Client: Which surface does this minibinder cover?

Consultant: A patch of strands and adjoining loops on the FKBP-type PPIase domain of trigger factor from Oleidesulfovibrio alaskensis. All structures and binding effects here are computed, not measured.

Client: The target sequence is: GEIAVLDFAAYENGEPIAGVAADNFELNLGGNQALVDFEELVKRAVPGEATEGDVTFPEDFINPEFAGKTVTMKVTVHAVKERKLP

The 92-residue starting binder is: GLQDILNAMLELRSKAEVFFKNGDTDVKKITAAIENAASKLAKVFKENEDKPEFGLLRFQMTFFVLSLRGKVNSPGKELLDFILESIKRFQQ

Predicted complex (target, then binder):
Amino acid sequence: GEIAVLDFAAYENGEPIAGVAADNFELNLGGNQALVDFEELVKRAVPGEATEGDVTFPEDFINPEFAGKTVTMKVTVHAVKERKLP
Amino acid sequence: GLQDILNAMLELRSKAEVFFKNGDTDVKKITAAIENAASKLAKVFKENEDKPEFGLLRFQMTFFVLSLRGKVNSPGKELLDFILESIKRFQQ
């Protein structure tokens, strides 16, 4: 599998959600390791370019600030690297 | 394992929810509760960070920890930063 190294930030109504941003987040592509909307956003991103899309959190999301909410995610993919198999 | 992680996250959620709904919780008290729960999460996450079944939980933990980091004082911020660095990187 592949691993995407990316930055992301979340926005609500055009405003950044305070503190909801991460640098160099690693996502295992195709491993069902993130929300479907987020993984699809990352997959369509062009490395080095900022890409945005809406991500809807499920109603049972453990963080109640996001449960059932749709936010805009801005993603910049820096690299895609190979995951080494055991 | 997984139940220990879920229990620790639910405890953090409960403490944070009480703090923000009531607005009168002592900041030192909620910071201490967050530090305790964050220490438990860091330990369990480190023990399981290479297992694929924790991928979605890792993503959920990222957003949960980010939302709390802006609401606590040191040393809670430093401990949450440690957790964030651990969950941002996929261990090989």

I'm thinking about Leu56Ser/Phe64Arg/Leu66Ile for the binder. Worth it?

Consultant: Probably not; binding is predicted to fall relative to the incumbent, our best design so far. Neither the start nor this helix 3 variant docks reliably, so contacts can't explain why.

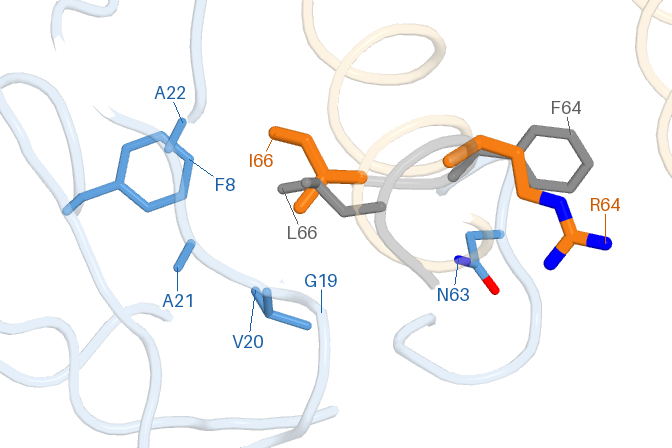
Leu66Ile/Phe64Arg, with old side chains gray, new ones orange, and target residues including Phe8, Val20 and Asn63 blue. Here and below, any dashes link polar atoms that lie close in one sampled model; some don't hold up in repeat predictions, and the text doesn't count them.

Client: Does Asp50Glu/Phe64Gly/Leu66Phe do anything to binding at all?

Consultant: Yes, it's predicted to weaken it. Glycine may loosen helix 3, but there's no dependable complex to inspect.

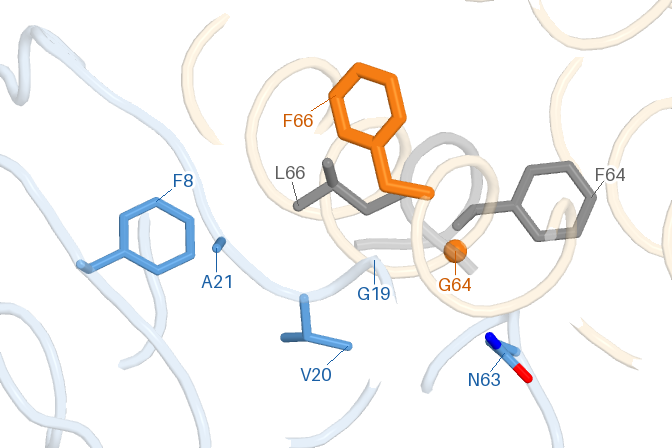
Leu66Phe/Phe64Gly with target Phe8, Val20 and Asn63.

Client: Briefly: Met9Gly/Phe63Tyr/Arg89Glu and binding?

Consultant: Impairs it, by prediction. Three helices change together and the placement is uncertain, so no single mutation takes the blame.

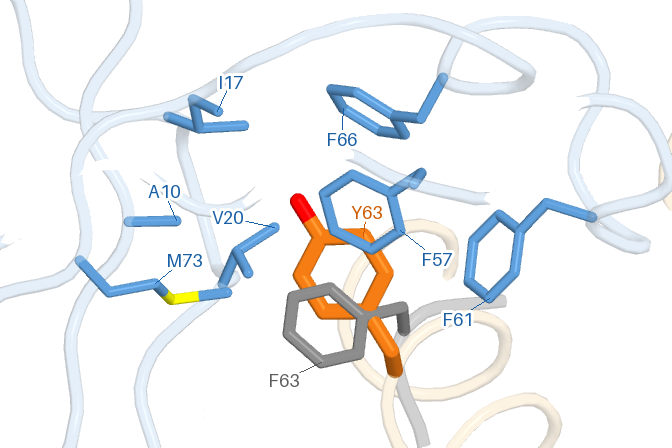
Phe63Tyr with target Phe57, Phe61 and Met73.

Client: Is Phe59Met/Leu66Ser/Lys88Thr worth making?

Consultant: Not for binding; little change is expected. With these helix 3 and 4 substitutions, the binder still finds no clear seat.

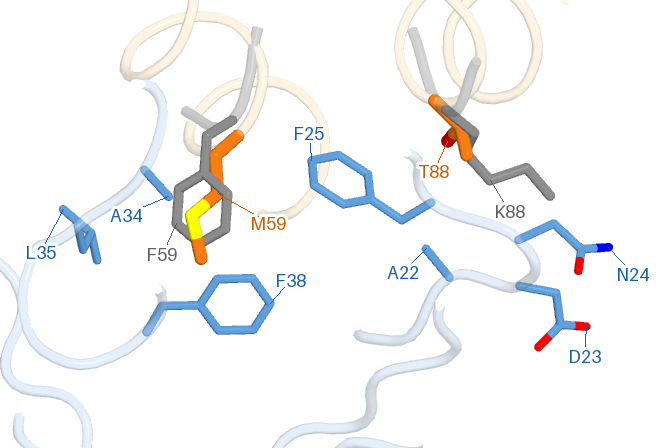
Phe59Met/Lys88Thr with target Phe25, Leu35 and Phe38.

Client: Does Asp50Glu/Phe63His/Lys71Glu affect binding?

Consultant: Yes, modelled binding weakens. Helix 3 loses a hydrophobic ring and has a charge reversed, though their partners are unresolved.

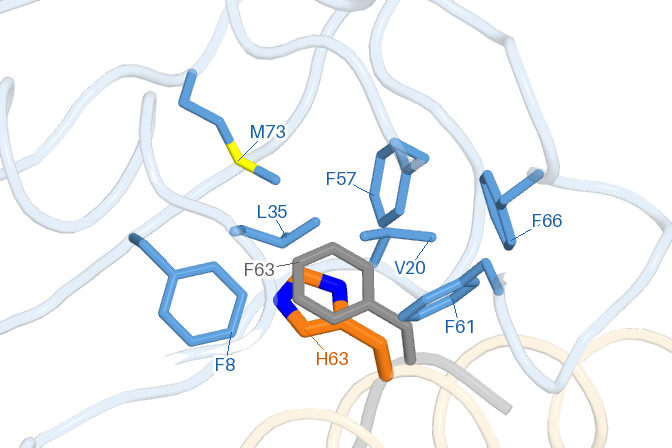
Phe63His with target Phe8, Phe57 and Phe61.

Client: In short, Phe59Lys/Leu66Lys/Ile87Phe?

Consultant: It impairs predicted binding. Two lysines replace hydrophobic residues on helix 3 and could be costly to bury, but the docking is too uncertain to tell.

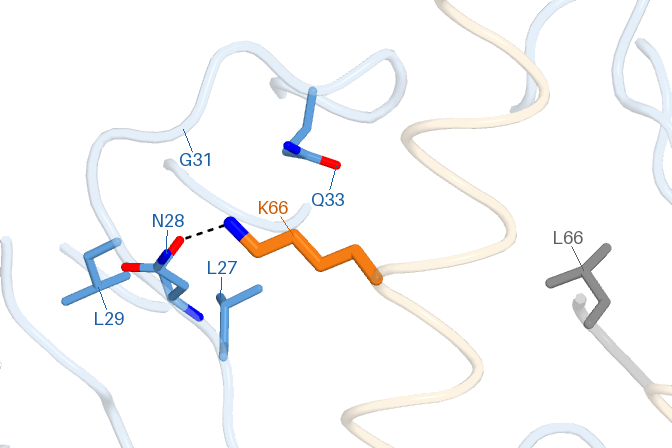
Leu66Lys with target Leu27, Asn28 and Gln33, the old binder overlaid on the new pose.

Client: Would Leu6Ala/Arg13Gln/Leu66Ile pay off?

Consultant: Not for binding, which is expected to stay about level. These helix 1 and 3 changes leave the placement unsettled.

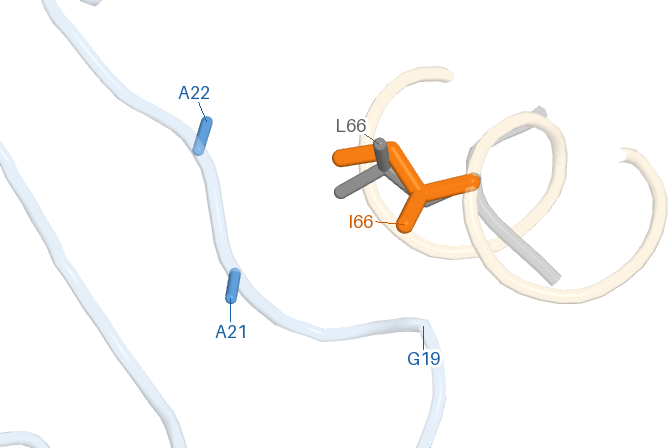
Leu66Ile with target Gly19, Ala21 and Ala22, the old binder overlaid on the new pose.

Client: Does Gly55Met/Phe59Tyr/Lys88His make any difference?

Consultant: Yes, computed binding drops. Helix 3 gains bulk and a hydroxyl, with no trustworthy contacts to interpret.

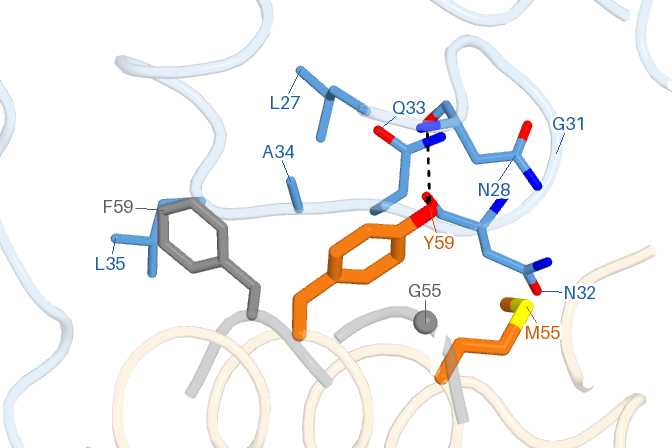
Phe59Tyr/Gly55Met with target Gln33, Ala34 and Leu35.

Client: Quickly: Met9Glu/Arg58Lys/Phe64Gln?

Consultant: It impairs binding in the model, so the start remains the incumbent. Two hydrophobic side chains turn polar, again without a credible docking.

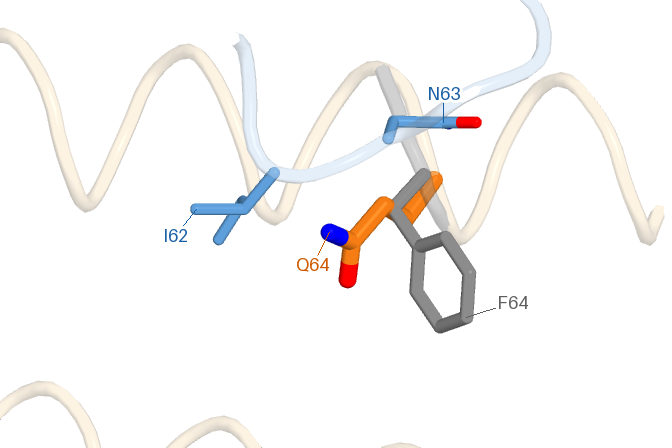
Phe64Gln with target Ile62 and Asn63.

Client: I'm considering Arg13Pro/Thr62Gly/Leu66Phe. Worth it?

Consultant: Probably, yes. A large gain is predicted, making this the incumbent. The binder now has a defined seat, with its Phe66 on helix 3 against target Phe8, Gly19, Val20 and Ala21, a nonpolar patch that plausibly suits a ring. Binder Pro13, in helix 1, and Gly62 make no lasting contact, but could alter helix shape, so the ring can't take sole credit.

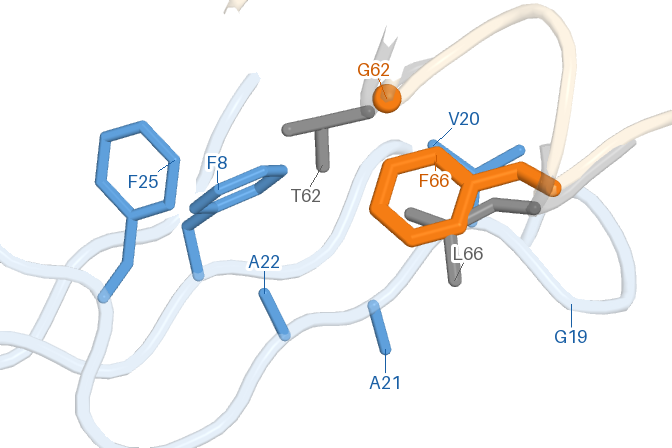
Leu66Phe/Thr62Gly with target Phe8, Val20 and Phe25.

Client: Does Thr31Ser/Gly62Thr/Phe66Leu do anything to that?

Consultant: Yes, it greatly weakens predicted binding. Binder Leu66 keeps the patch except for target Gly19, Thr62 reaches target Phe25, and Ser31 stays off the interface. The binder also shifts: its Phe64 meets target Asn63 and its Arg69 hydrogen-bonds to the backbone of target Gly19 and Ala21, but its Phe82 leaves target Asn63, Pro64 and Glu65. That loss may outweigh the gains.

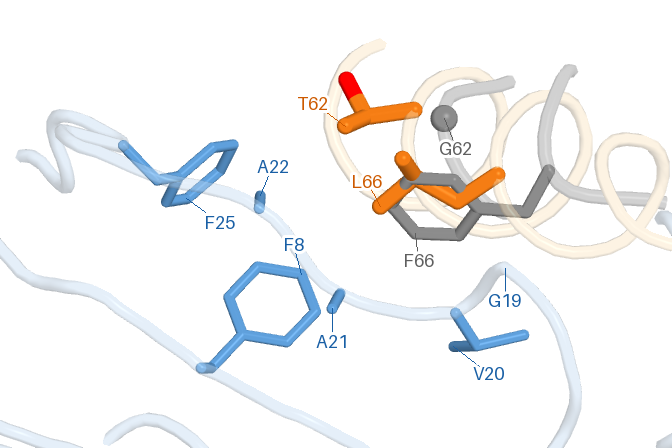
Phe66Leu/Gly62Thr with target Phe8, Gly19 and Phe25.

Client: Briefly: Phe63Leu/Phe66Leu/Arg89Lys?

Consultant: It severely impairs modelled binding. In the incumbent, binder Phe63 nestles among target Phe8, Val20, Phe57, Phe61, Phe66 and Met73, while binder Arg89, on helix 4, hydrogen-bonds to the backbone of target Glu59 and Phe61. The variant docks differently, with both leucines at target Leu35 and the lysine disengaged. Leucine may underfill the pocket, and lysine lacks arginine's broad array of donors.

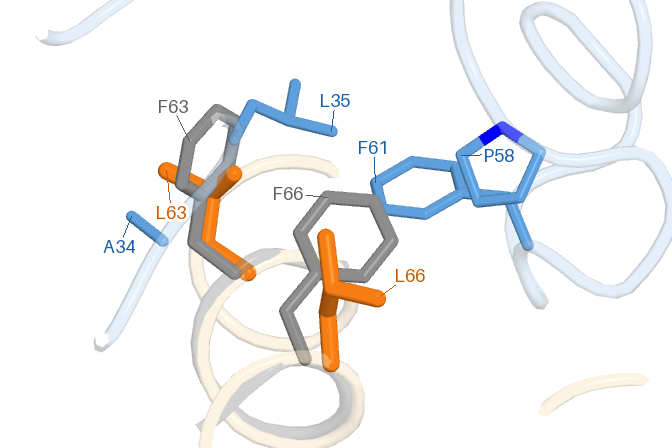
Phe63Leu/Phe66Leu with target Ala34, Leu35 and Phe61, the old binder overlaid on the new pose.

Client: Is Glu35Asp/Leu41Phe/Gly62Val worthwhile?

Consultant: Probably, yes. Binding is predicted to rise, and this becomes the incumbent. Binder Val62 grazes target Phe25, where glycine has no steady contact, and may stiffen helix 3. The two helix 2 mutations lie off the interface, so any contribution is presumably indirect.

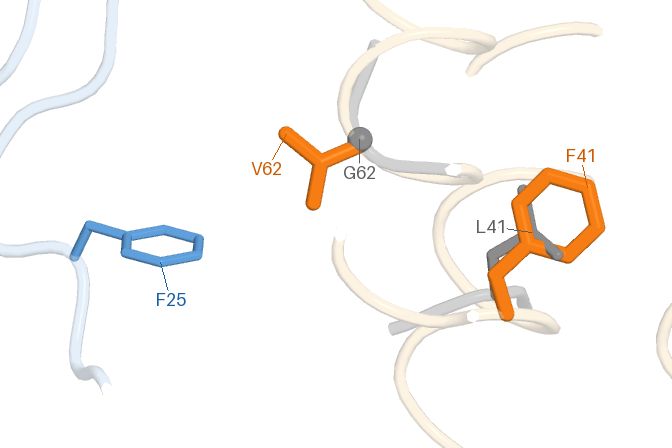
Gly62Val/Leu41Phe with target Phe25.

Client: Does Phe66Tyr/Lys71His/Phe82Lys change binding?

Consultant: Yes, it's predicted to weaken sharply, and reliable docking disappears. Binder Phe66 gains a hydroxyl at a nonpolar patch, Lys71 gives up its salt bridge to target Glu65, and a charge replaces the ring lying on target Asn63, Pro64 and Glu65. Any of these could matter.

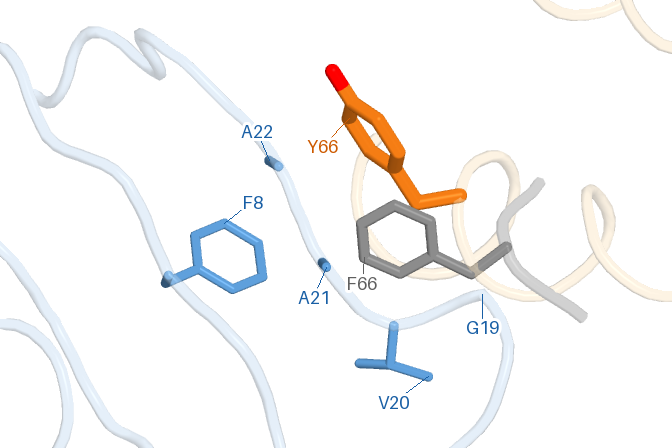
Phe66Tyr with target Phe8, Val20 and Ala21.

Client: In brief, Ala42Asp/Val62Thr/Phe66Leu?

Consultant: It improves predicted binding and takes over as incumbent. Binder Thr62 rests more fully against target Phe25 than valine does, and the leucine keeps the ring's contacts with target Phe8, Val20 and Ala21. Binder Asp42, in helix 2, has no steady partner, and Phe82 loses target Glu65. The same threonine and leucine fare badly alongside Thr31Ser in the earlier background, so their value apparently depends on the rest of the binder.

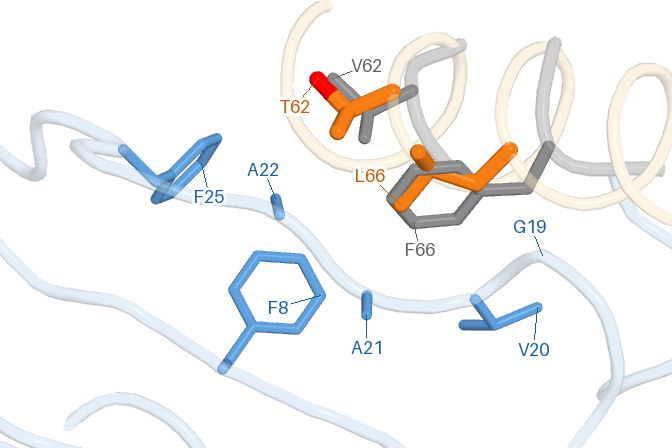
Phe66Leu/Val62Thr with target Phe8, Val20 and Phe25.

Client: Is Phe63Leu/Phe64Tyr/Phe82Leu worth a try?

Consultant: Probably not; a steep fall is predicted. Binder Leu63 keeps target Phe8, Phe57 and Phe61 but loses target Val20, Phe66, Met73 and the backbone hydrogen bond to Asn63, suggesting a half-filled pocket. Binder position 64 only brushes target Asn63 either way, and Leu82 trades target Asn63 for Glu65. Nearby, binder Phe59 loses target Phe61, while binder Leu56 gains target Leu35.

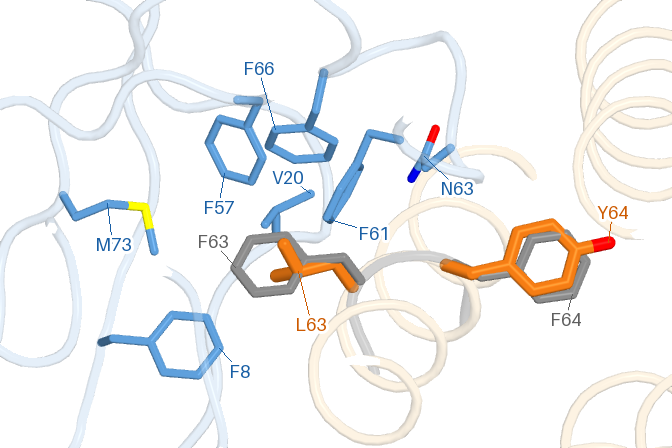
Phe63Leu/Phe64Tyr with target Phe8, Phe57, Phe61 and Asn63.

Client: Does Arg58Ser/Leu66Tyr/Phe90Tyr have any effect?

Consultant: Yes, computed binding is much weaker. Serine loses the arginine's hydrogen bond to the target Glu26 backbone and only skims target Phe25. Binder Tyr66 leaves target Phe8 and Val20 to lie along Gly19, Ala21 and Ala22, perhaps to keep its hydroxyl exposed. Binder Tyr90 retains target Ile62, and extra contacts from binder Phe59 and Phe82 don't compensate.

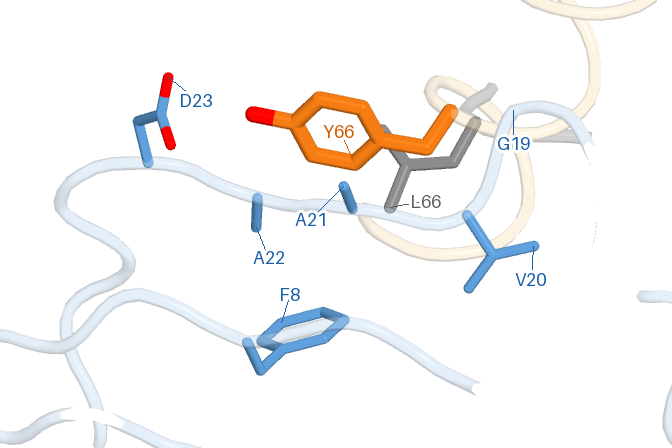
Leu66Tyr with target Phe8, Gly19, Ala21 and Ala22.

Client: Briefly: Ser67Met/Gly70Leu/Phe82Ser?

Consultant: It greatly impairs predicted binding, and the placement becomes uncertain. Methionine can't replace serine's hydrogen bonds to target Asn63 and Glu65, leucine may crowd target Ala18 and Gly19, which glycine just touches, and the ring on target Asn63 and Pro64 is gone. These effects can't be separated.

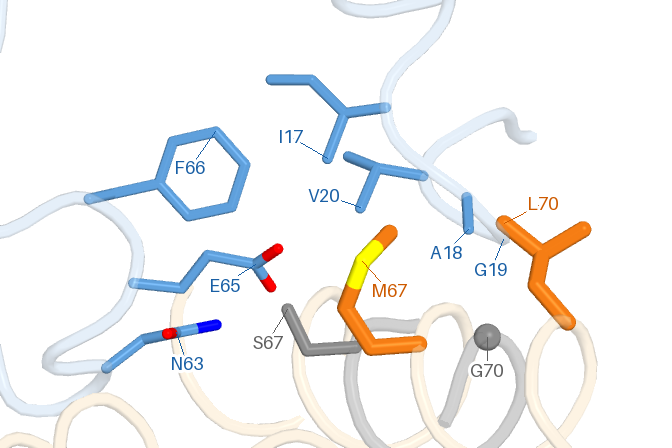
Ser67Met/Gly70Leu with target Ala18, Gly19, Asn63 and Glu65, the variant overlaid on the earlier pose.

Client: I'm thinking about Ala37Val/Leu56Phe/Glu85Lys. Worth it?

Consultant: Not for binding; no real change is expected, so the incumbent stays. Binder Phe56 extends beyond target Ala34 to Leu35 and Phe61, and binder Arg89 adds a hydrogen bond to the target Ile62 backbone. Binder Val37 is off the interface, and Lys85 eases away from target Pro64. Added contacts don't guarantee a predicted gain.

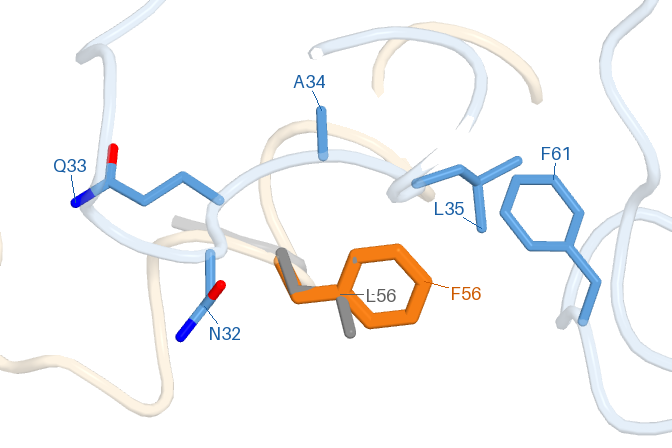
Leu56Phe with target Ala34, Leu35 and Phe61.

Client: Which design comes out best?

Consultant: The one carrying Arg13Pro/Glu35Asp/Leu41Phe/Ala42Asp: GLQDILNAMLELPSKAEVFFKNGDTDVKKITAAIDNAASKFDKVFKENEDKPEFGLLRFQMTFFVLSLRGKVNSPGKELLDFILESIKRFQQ

It's predicted to bind far better than the start, with a confident interface. Binder positions 62 and 66 are back to their original residues, and none of the retained mutations steadily touches the target. They may act through the binder's fold; contacts alone don't explain the gain.

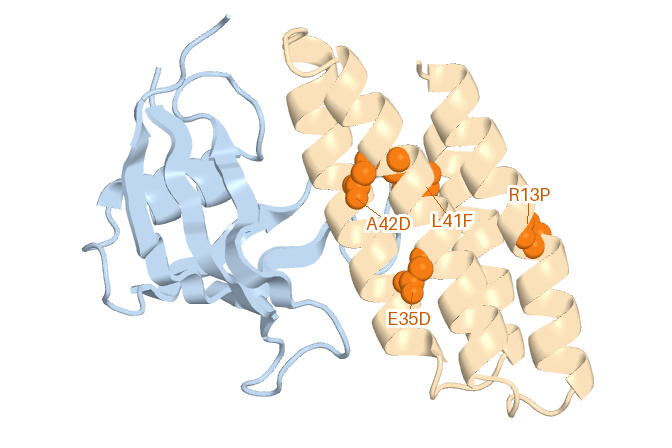
The final complex, target pale blue and binder pale orange, with side chains that differ from the start as orange spheres.

Client: So what does this target want from a binder?

Consultant: The predictions favor a hydrophobic face on binder helix 3: Phe63 in the aromatic pocket, Phe59 against target Ala34, Leu35, Phe38 and Phe61, and leucine or phenylalanine, depending on context, at binder position 66. Around that core, they favor binder Arg58 and Thr62 on target Phe25, a small hydrogen-bonding side chain at binder position 67, and binder Lys71 opposite target Glu65. From binder helix 4, Phe82 and Phe90 cover the target loop around Ile62 and Pro64, while the binder's Arg89 bonds to its backbone.

Since every variant combines mutations, the cautions are inferences. The predictions disfavor shrinking binder Phe63, putting tyrosine at position 66, replacing Phe82, adding bulk at 67 and 70, or giving up the arginines that hold the target's backbone.